A tryptophan lies on a strand of this DinB family protein from Nocardia, offering its broad indole ring to an approaching binder. The site around it mixes greasy side chains with charged ones, and our starting point is a helical minibinder of 65 residues.

Target sequence: MTDLDVSGGSSAAGWRELGDAELVDVADKLRSLVWSWRMDNLMRLLVVFGWQDPIFKSPDWVRFDSGLGPGTCDVMGRDGEAERIEVAVTTLAADDAAGRAGVHDAFARMTTALTATLGEPSARIADVIPEIRWSGEETTLLLTDLLLMVRLRLVTNTWLAEYDEANGVQGQSTI

Starting binder: MKRKFPSDKELLPIYKRVYKELDELSYDPKDNEKMDKISELLHKVQNKDGEDAEEALDELTDIVN

Structure prediction before any mutation:
């Protein structure tokens, strides 16, 4: 029942995840974010999230340390327009059955914590890539189980519609 | 949009290996050239744009295997 407590005692190599308060704080900042959605205007994100200068930067992909280590936030776009902000809410798990189980359990706990704060999700995707969605007017907040980590993602609704069509994604209503 | 290229669901095994490689590189930022290469190839694969995406997937697979 307390599998994460065992790994949390090691300072040298432990797998880490955001606690509920930190998770909710990131989610609140993401869903309330007002900015230009341009790749050449990332200063707003540094201010809102308190991130340091990028560790990697290209025209349509910038990587930050969001607090769980280098490369734990990605801002991705196309032709100068940002489309996604993805924040790792766990570190990278070991590529084995125990690591996969830990990610799965973290995803479930984080779904519960975010639902309690954000309300009922607008969609749940029970597929190879499990994902919970909270739709907004112009953007959608996603919690995604990416096999070896969990990410909290803010994406434009335009990108998401294109993604869903290209990948044959079918969400399930929470009614 | 081209429908022949694999979906992100089908690409998960490659993405898993890519994220493992990027994680290792992020702890040694001196190797920016390899990170630049991986990021460019991954971007092309995620955009799923025709022959560019197919070439990028082949290169990316070679790099992370």
């Amino acid at each position: 029942m307390t599998d994460l407590d065992v790994s949390g005692g090691s300072s040298a190599a432990g797998w880490r995840e955001l606690g509920d308060a930190e998770l909710v704080d990131v989610a609140d900042k993401l869903r309330s974010l007002v900015w230009s959605w341009r790749m050449d205007n990332l200063m707003r994100l540094l201010v809102v999230f308190g991130w340091q200068d990028p560790i990697f930067k290209s025209p349509d992909w910038v990587r930050f340390d969001s607090g769980l280590g280098p490369g734990t936030c990605d801002v991705m776009g196309r032709d100068g327009e940002a489309e996604r902000i993805e924040v790792a809410v766990t570190t990278l798990a070991a590529d084995d059955a125990a690591g996969r189980a830990g990610v799965h359990d973290a995803f479930a706990r984080m779904t519960t914590a975010l639902t309690a704060t954000l309300g009922e999700p607008s969609a749940r995707i029970a597929d190879v890539i499990p994902e919970i969605r909270w739709s907004g007017e112009e953007t959608t907040l996603l919690l995604t189980d990416l096999l070896l980590m969990v990410r909290l993602r803010l994406v434009t609704n335009t990108w998401l519609a294109e993604y869903d069509e290209a990948n044959g994604v079918q969400g399930q209503s929470t009614i | 949009m081209k429908r022949k290229f694999p979906s992100d669901k089908e690409l998960l095994p490659i993405y898993k290996r890519v994220y493992k490689e990027l994680d290792e590189l992020s702890y040694d930022p001196k190797d920016n050239e390899k990170m630049d290469k991986i990021s460019e190839l991954l971007h092309k694969v995620q955009n799923k744009d025709g022959e560019d995406a197919e070439e990028a997937l082949d290169e990316l697979t070679d790099i992370v295997n």

All the structures here are computer models, and the effects on binding are predicted from them, not measured. Each step mutates the template, meaning the best binder so far. Residues belong to the binder unless marked as the target's.

## Step 1: The N-terminus and position 20

Problem: What happens with Met1 to Glu and Arg3 to Tyr in the opening loop, plus Lys20 to Tyr in helix 2?

Solution: Predicted binding is about the same, and the template stays. Position 20 trades its salt bridge with target Asp95 for hydrogen bonds to the backbone of target Ala93 and Asp95, possibly an even exchange. Neither new loop residue makes a lasting contact.

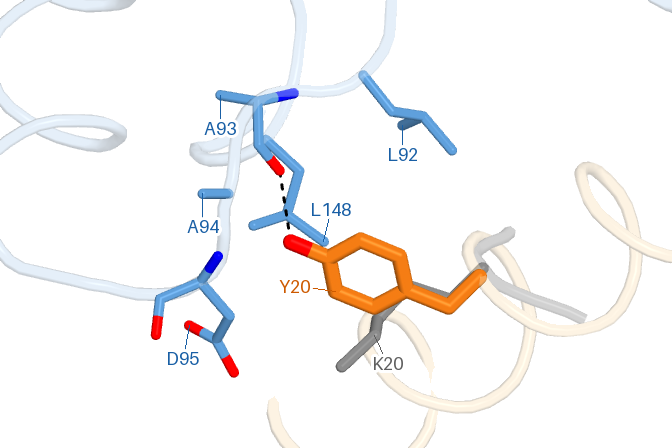
Lys20 to Tyr, with the old side chain gray, the new one orange, and target residues including Ala93, Asp95 and Leu148 blue. Here and below, any dashes link polar atoms that lie close in one sampled model; the description keeps to bonds found in a majority of the models.

## Step 2: An amide at position 8

Problem: Does Asp8 to Asn, which removes a charge from helix 1, make a difference?

Solution: The calculation has no real preference, so Asp8 remains. The aspartate rests against target Tyr163 and makes a backbone hydrogen bond with target Asn167. The asparagine lies against target Ile129 instead, which may offset those losses.

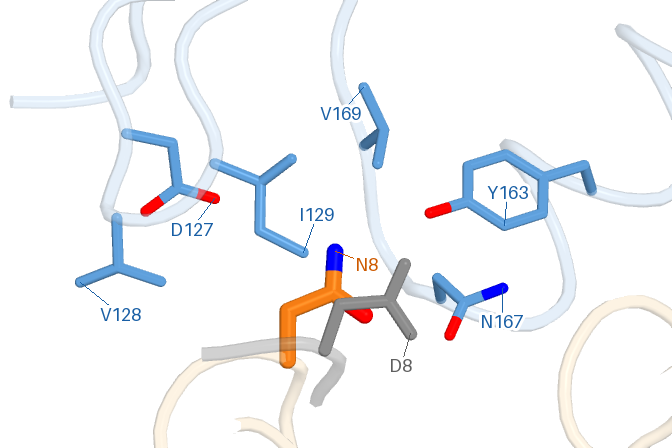
Asp8 to Asn near target Ile129, Tyr163 and Asn167, with the old binder laid onto the new pose.

## Step 3: A longer side chain at 39

Problem: How does Ser39 to Met, in helix 3, fare?

Solution: Predicted binding is stronger, and Met39 enters the template. Serine touches target Phe56 and Trp61, while methionine lies along target Trp61 and Arg63. Its flexible, nonpolar chain probably covers the indole and the arginine's stem better than a small hydroxyl group can. Nearby, His43 gains a hydrogen bond to the backbone of target Gly77.

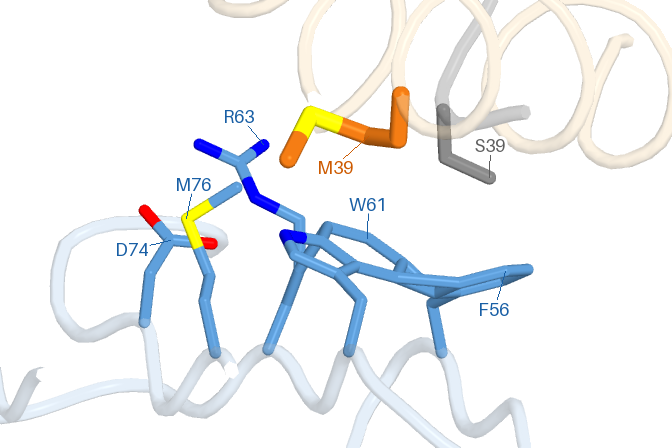
Ser39 to Met beside target Phe56, Trp61 and Arg63.

## Step 4: A mutation in each helix

Problem: What comes of combining Lys9 to Arg, Leu22 to Ile and Met39 to Trp?

Solution: This is a far poorer predicted binder, and it is dropped. In the template, Lys9 forms a salt bridge with target Asp127, Leu22 grazes target Arg63, and Met39 fits against target Trp61 and Arg63. A rigid tryptophan may be too bulky there, but the mutant cannot be placed reliably, so the cause stays open.

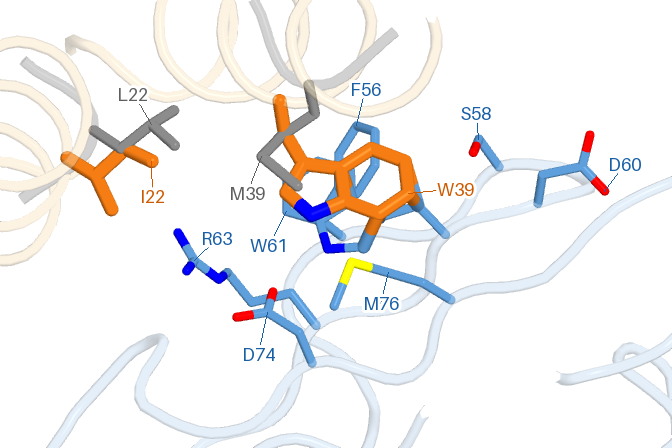
Met39 to Trp and Leu22 to Ile near target Phe56, Trp61 and Arg63.

## Step 5: The loop after helix 3

Problem: What does Lys48 to His do?

Solution: The calculation disfavors it, and Lys48 stays. Lysine reaches target Asn167, whereas histidine meets the neighboring Ala166. A long, flexible side chain may suit this target helix better, though so small a shift in contacts explains little.

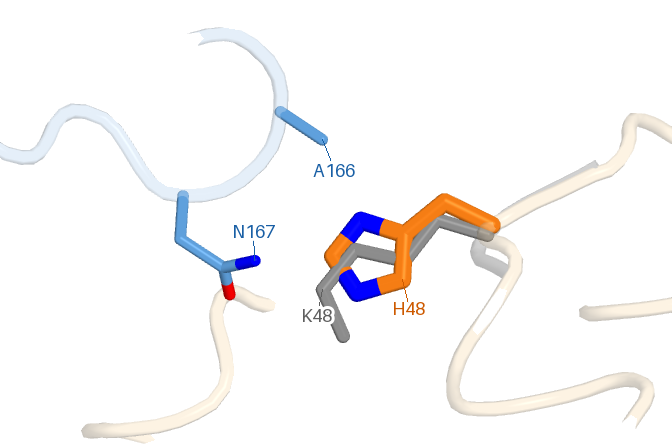
Lys48 to His beside target Ala166 and Asn167.

## Step 6: An acid at position 47

Problem: How does the design respond to Asn47 to Asp in helix 3?

Solution: Predicted binding hardly moves, and the template is unchanged. Asn47 only brushes target Arg78. An acid might be expected to pair with that arginine, but Asp47 forms no persistent contact in the model.

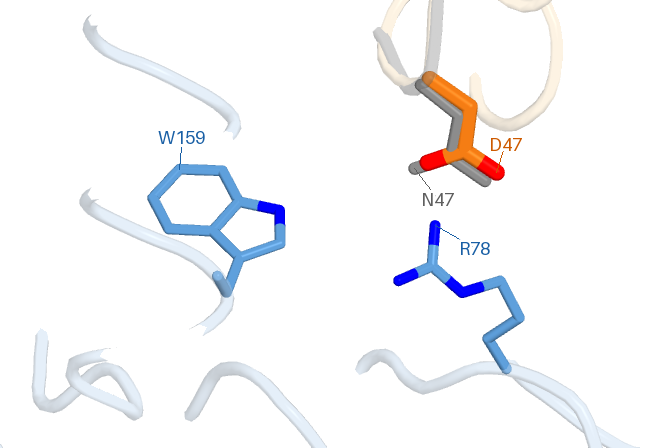
Asn47 to Asp near target Arg78 and Trp159.

## Step 7: Positions 7, 12 and 27

Problem: What follows from Ser7 to Phe in the opening loop, Leu12 to Glu in helix 1 and Tyr27 to Leu in helix 2?

Solution: Predicted binding is much weaker, with no dependable model of the complex, so none is kept. Ser7 normally meets target Asn167, Tyr27 meets target Pro70, and Leu12 nestles against target Val128 and Ile129. Putting a charge on that greasy pair is plausibly costly, although the other mutations may share the blame.

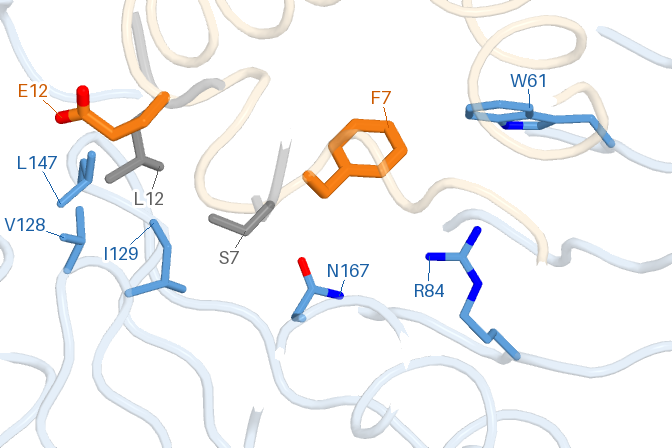
Leu12 to Glu and Ser7 to Phe with target Val128, Ile129 and Asn167.

## Step 8: A glycine and a ring

Problem: What about Leu12 to Gly in helix 1 with Lys16 to Phe in helix 2?

Solution: The pair is strongly disfavored by the calculation and is discarded. No convincing complex emerges. Glycine has no side chain to offer target Val128 and Ile129, and it tends to loosen helices. Phenylalanine cannot reproduce the salt bridge between Lys16 and target Asp95. Either loss could matter.

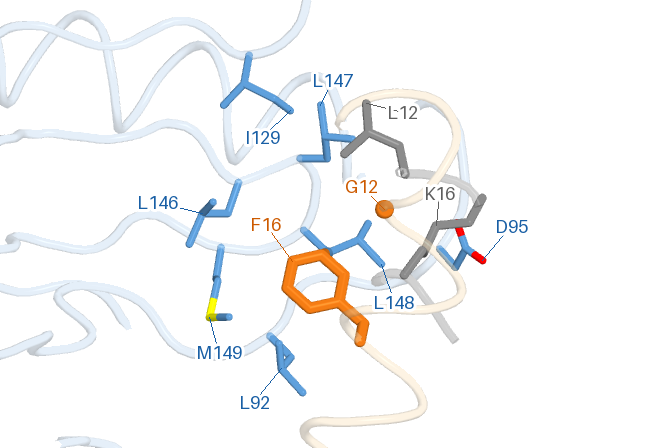
Lys16 to Phe and Leu12 to Gly near target Asp95, Ile129, Leu147 and Leu148.

## Step 9: Methionine at position 19

Problem: Does Tyr19 to Met, in helix 2, change the prediction?

Solution: It is about as good a predicted binder as the template, which keeps Tyr19. Both side chains lean on target Met149, suggesting that this spot needs nonpolar surface more than it needs a ring.

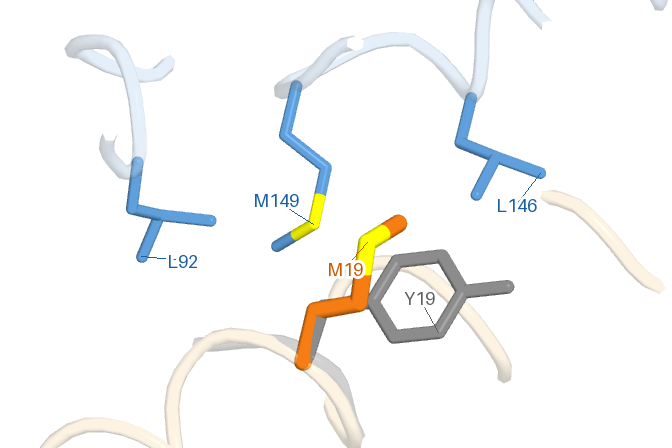
Tyr19 to Met beside target Leu92, Leu146 and Met149.

## Step 10: Swaps within chemical families

Problem: How do Asp8 to Glu in helix 1, and Lys16 to Arg and Tyr27 to Phe in helix 2, fare together?

Solution: They make a much poorer predicted binder, and the template stands. Asp8 hydrogen bonds to target Tyr163, Lys16 pairs with target Asp95, and Tyr27 rests on target Pro70. The mutant has no trustworthy placement to compare. Since the charges are preserved, side-chain length or shape may be the issue.

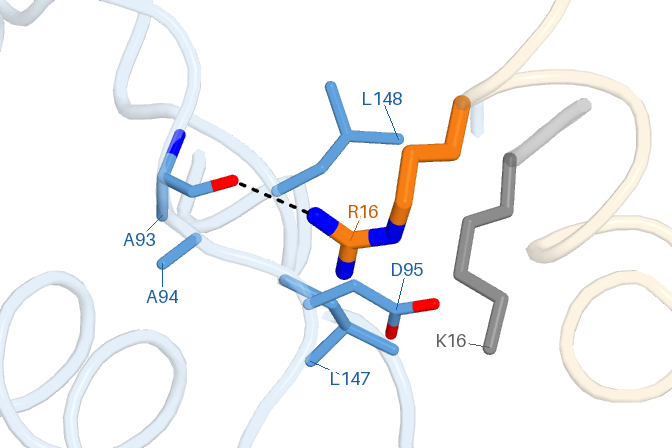
Lys16 to Arg near target Asp95, Leu147 and Leu148.

## Step 11: Moving positive charges

Problem: What is the effect of Tyr15 to Arg and Lys20 to Ile in helix 2, with Asn32 to Lys in helix 3?

Solution: The calculation favors the set, and all three join the template. Arg15 reaches target Ile129 and Leu147, where tyrosine had no regular partner. Ile20 gives up the salt bridge to target Asp95 but stays against target Leu148, a natural match for a nonpolar side chain. Position 32 remains off the interface.

Elsewhere, Lys2 gains a salt bridge with target Glu165, Arg3 comes close to the like-charged target Arg78, and Leu12 loses touch with target Ile129. No single mutation can be given the credit.

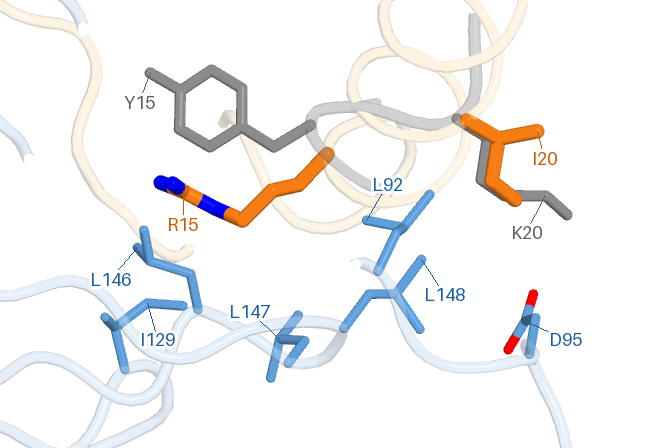
Lys20 to Ile and Tyr15 to Arg with target Asp95, Ile129, Leu147 and Leu148.

## Step 12: Neighbors in helix 3

Problem: What do Gln46 to Asn and Asn47 to Thr do as a pair?

Solution: Predicted binding is weaker, so both are left behind. Gln46 hydrogen bonds to target Arg84, while the shorter asparagine only skims target Arg84 and Trp61. Thr47 preserves the contact with target Arg78, making lost reach at 46 a plausible explanation. Phe5 also parts from target Trp159.

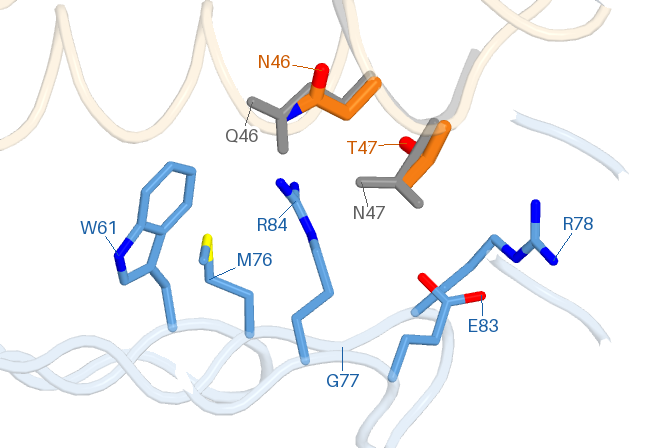
Asn47 to Thr and Gln46 to Asn near target Trp61, Arg78 and Arg84.

## Step 13: Positions 1, 16 and 20

Problem: Where does Met1 to Phe, with Lys16 to Gln and Ile20 to Leu in helix 2, take the design?

Solution: To far weaker predicted binding, and the template holds. The model finds no reliable bound arrangement. Met1 has only a glancing contact with target Arg78, and leucine keeps position 20 nonpolar. Suspicion therefore falls on neutral Gln16, which cannot form a salt bridge with target Asp95.

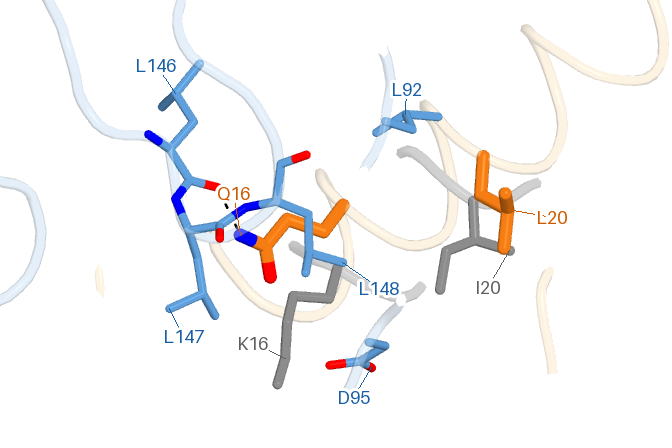
Lys16 to Gln and Ile20 to Leu beside target Leu92, Asp95 and Leu148.

## Step 14: Basic residues in helix 2

Problem: How does Lys16 to Arg fare alongside Leu22 to Lys?

Solution: The calculation heavily disfavors it, and neither mutation is kept. The bound position is again uncertain. Arginine's broad tip may fit poorly where lysine sits among target Asp95, Leu147 and Leu148. Alternatively, Lys22 may be repelled by target Arg63, which the leucine lightly touches.

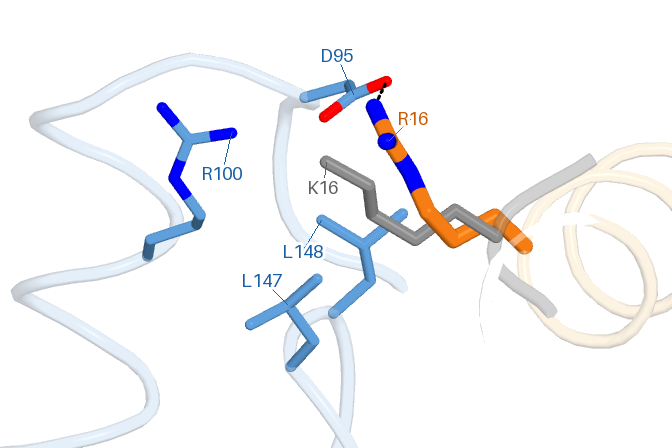
Lys16 to Arg with target Asp95, Arg100, Leu147 and Leu148.

## Step 15: Along helix 3

Problem: What results from Met39 to Gln with Gln46 to Tyr?

Solution: A poorer predicted binder, which is set aside. Gln39 gains a hydrogen bond to target Arg63 but loses methionine's contact with target Trp61, and Tyr46 forfeits the hydrogen bond to target Arg84. Asp8 also loses contacts with target Tyr163 and Asn167. The new bond apparently cannot pay for all this.

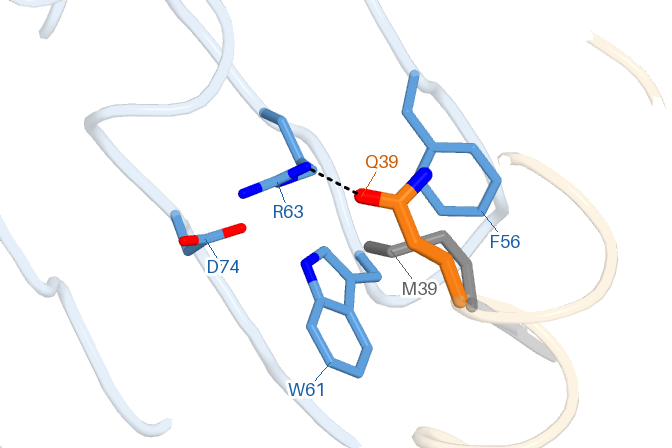
Met39 to Gln beside target Phe56, Trp61 and Arg63.

## Step 16: Larger residues at 8 and 26

Problem: What happens with Asp8 to Trp in helix 1 and Ser26 to Leu in helix 2?

Solution: Predicted binding weakens sharply, and the template stays. Both mutations remove side chains that hydrogen bond to the target, Asp8 to Tyr163 and Ser26 to Arg63. Lost bonds or added bulk could be responsible, but there is no credible complex to inspect.

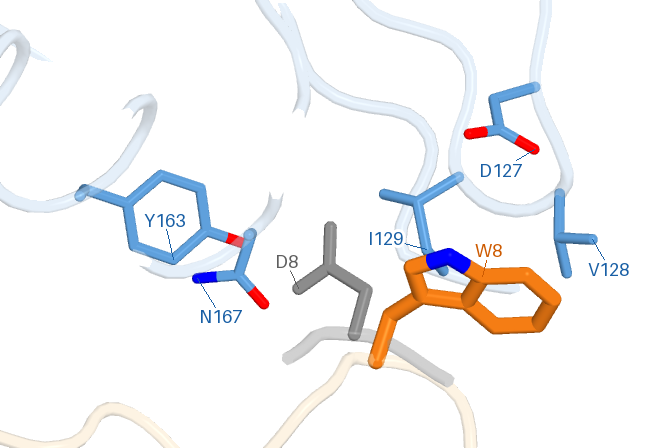
Asp8 to Trp near target Ile129, Tyr163 and Asn167.

## Step 17: Nonpolar replacements

Problem: How about Lys9 to Met in helix 1, with Lys16 to Leu and Tyr27 to Phe in helix 2?

Solution: This much poorer predicted binder is not carried forward. Its position on the target is unresolved. Methionine and phenylalanine could in principle keep the old contacts with target Val128 and Pro70, but leucine cannot pair with the charge of target Asp95. That again points to Lys16 without isolating it.

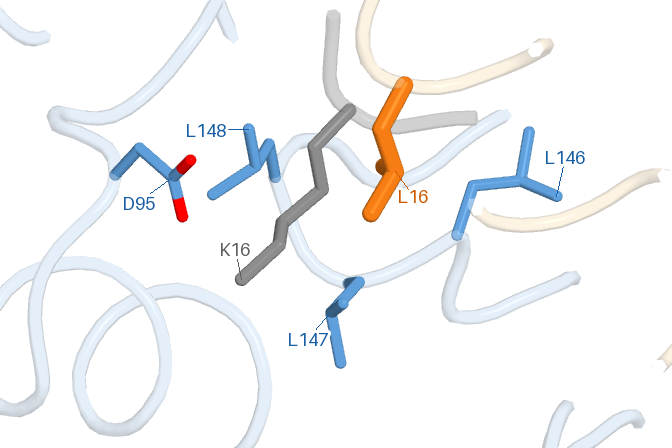
Lys16 to Leu beside target Asp95, Leu147 and Leu148.

## Step 18: An amide and a phenol

Problem: What does Asp8 to Asn in helix 1 do when joined by Met35 to Tyr in helix 3?

Solution: The result is a better predicted binder, and it becomes the template. Met35 only grazes target Ile55, whereas Tyr35 sets its ring against target Phe56 and hydrogen bonds to target Arg63. Asn8 retains the aspartate's contacts and adds a hydrogen bond to target Asn167. Asn8 alone makes little difference in step 2, but that is on another template, so either mutation may contribute here.

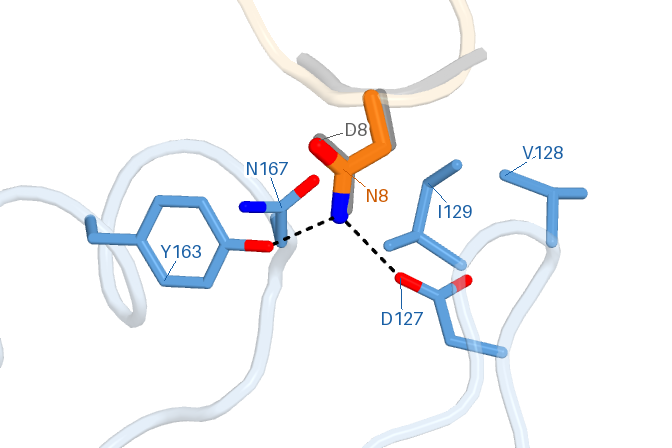
Asp8 to Asn with target Ile129, Tyr163 and Asn167.

## Step 19: The opening loop and position 39

Problem: How do Phe5 to Val and Ser7 to Thr in the loop fare with Met39 to His in helix 3?

Solution: They are disfavored by the calculation, and the template is retained. Phe5 spans target Trp159, Glu162, Tyr163 and Ala166, while valine scarcely reaches Ala166. Thr7 still meets target Asn167, and His39 keeps methionine's partners while adding a hydrogen bond to target Arg63. The missing phenyl ring is a likely cost, though Asn8 and His43 also lose packing against target Asn167 and Trp61, respectively.

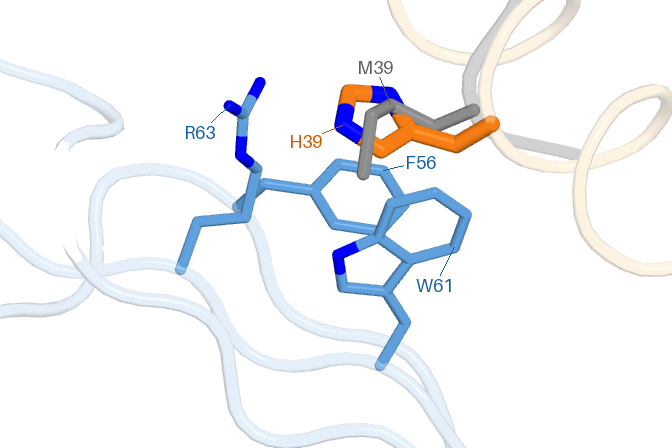
Met39 to His beside target Phe56, Trp61 and Arg63.

## What this target wants

The best design is the template from step 18. It carries Asp8 to Asn, Tyr15 to Arg, Lys20 to Ile, Asn32 to Lys, Met35 to Tyr and Ser39 to Met. Its predicted binding is far stronger than the starting binder's, and its interface is modelled with confidence.

Final binder: MKRKFPSNKELLPIRKRVYIELDELSYDPKDKEKYDKIMELLHKVQNKDGEDAEEALDELTDIVN

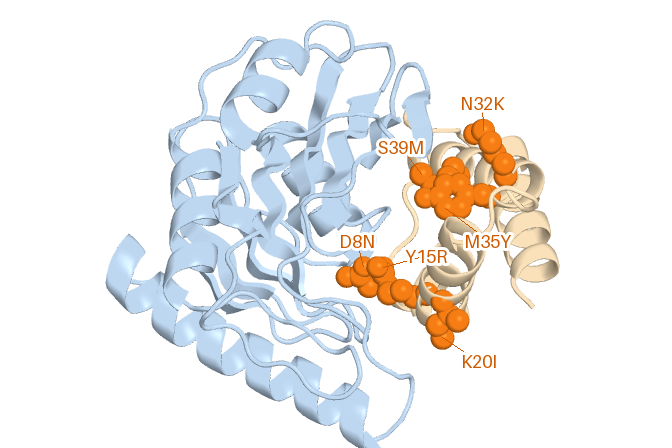
The whole final complex, with the target pale blue, the binder pale orange, and side chains that differ from the start as orange spheres.

The predictions favor a binder that covers target Phe56, Trp61 and Arg63 with helix 3. Flexible, nonpolar Met39 is the only gain traced to a single mutation, and designs with Trp, Gln or His there fare worse, though each has other changes. Tyr35 adds a ring and a hydrogen bond to this patch, and Gln46 has the length to reach target Arg84.

On helix 2, the calculation appears to prefer lysine at 16, with its charge at target Asp95 and its stem against target Leu147 and Leu148. Every design that replaces it, even with arginine, is a far poorer predicted binder, although it is never mutated alone. Arg15 and Ile20 are favored as part of a set, and position 19 accepts either Tyr or Met.

Near the N-terminus, the favored pattern is an aromatic ring at 5 against the target's helix, a small hydrogen-bonding residue at 8 for target Tyr163 and Asn167, and leucine at 12 for target Val128. The predictions argue against extra bulk at 8, a charge or glycine at 12, and giving up nonpolar packing for the sake of a new hydrogen bond.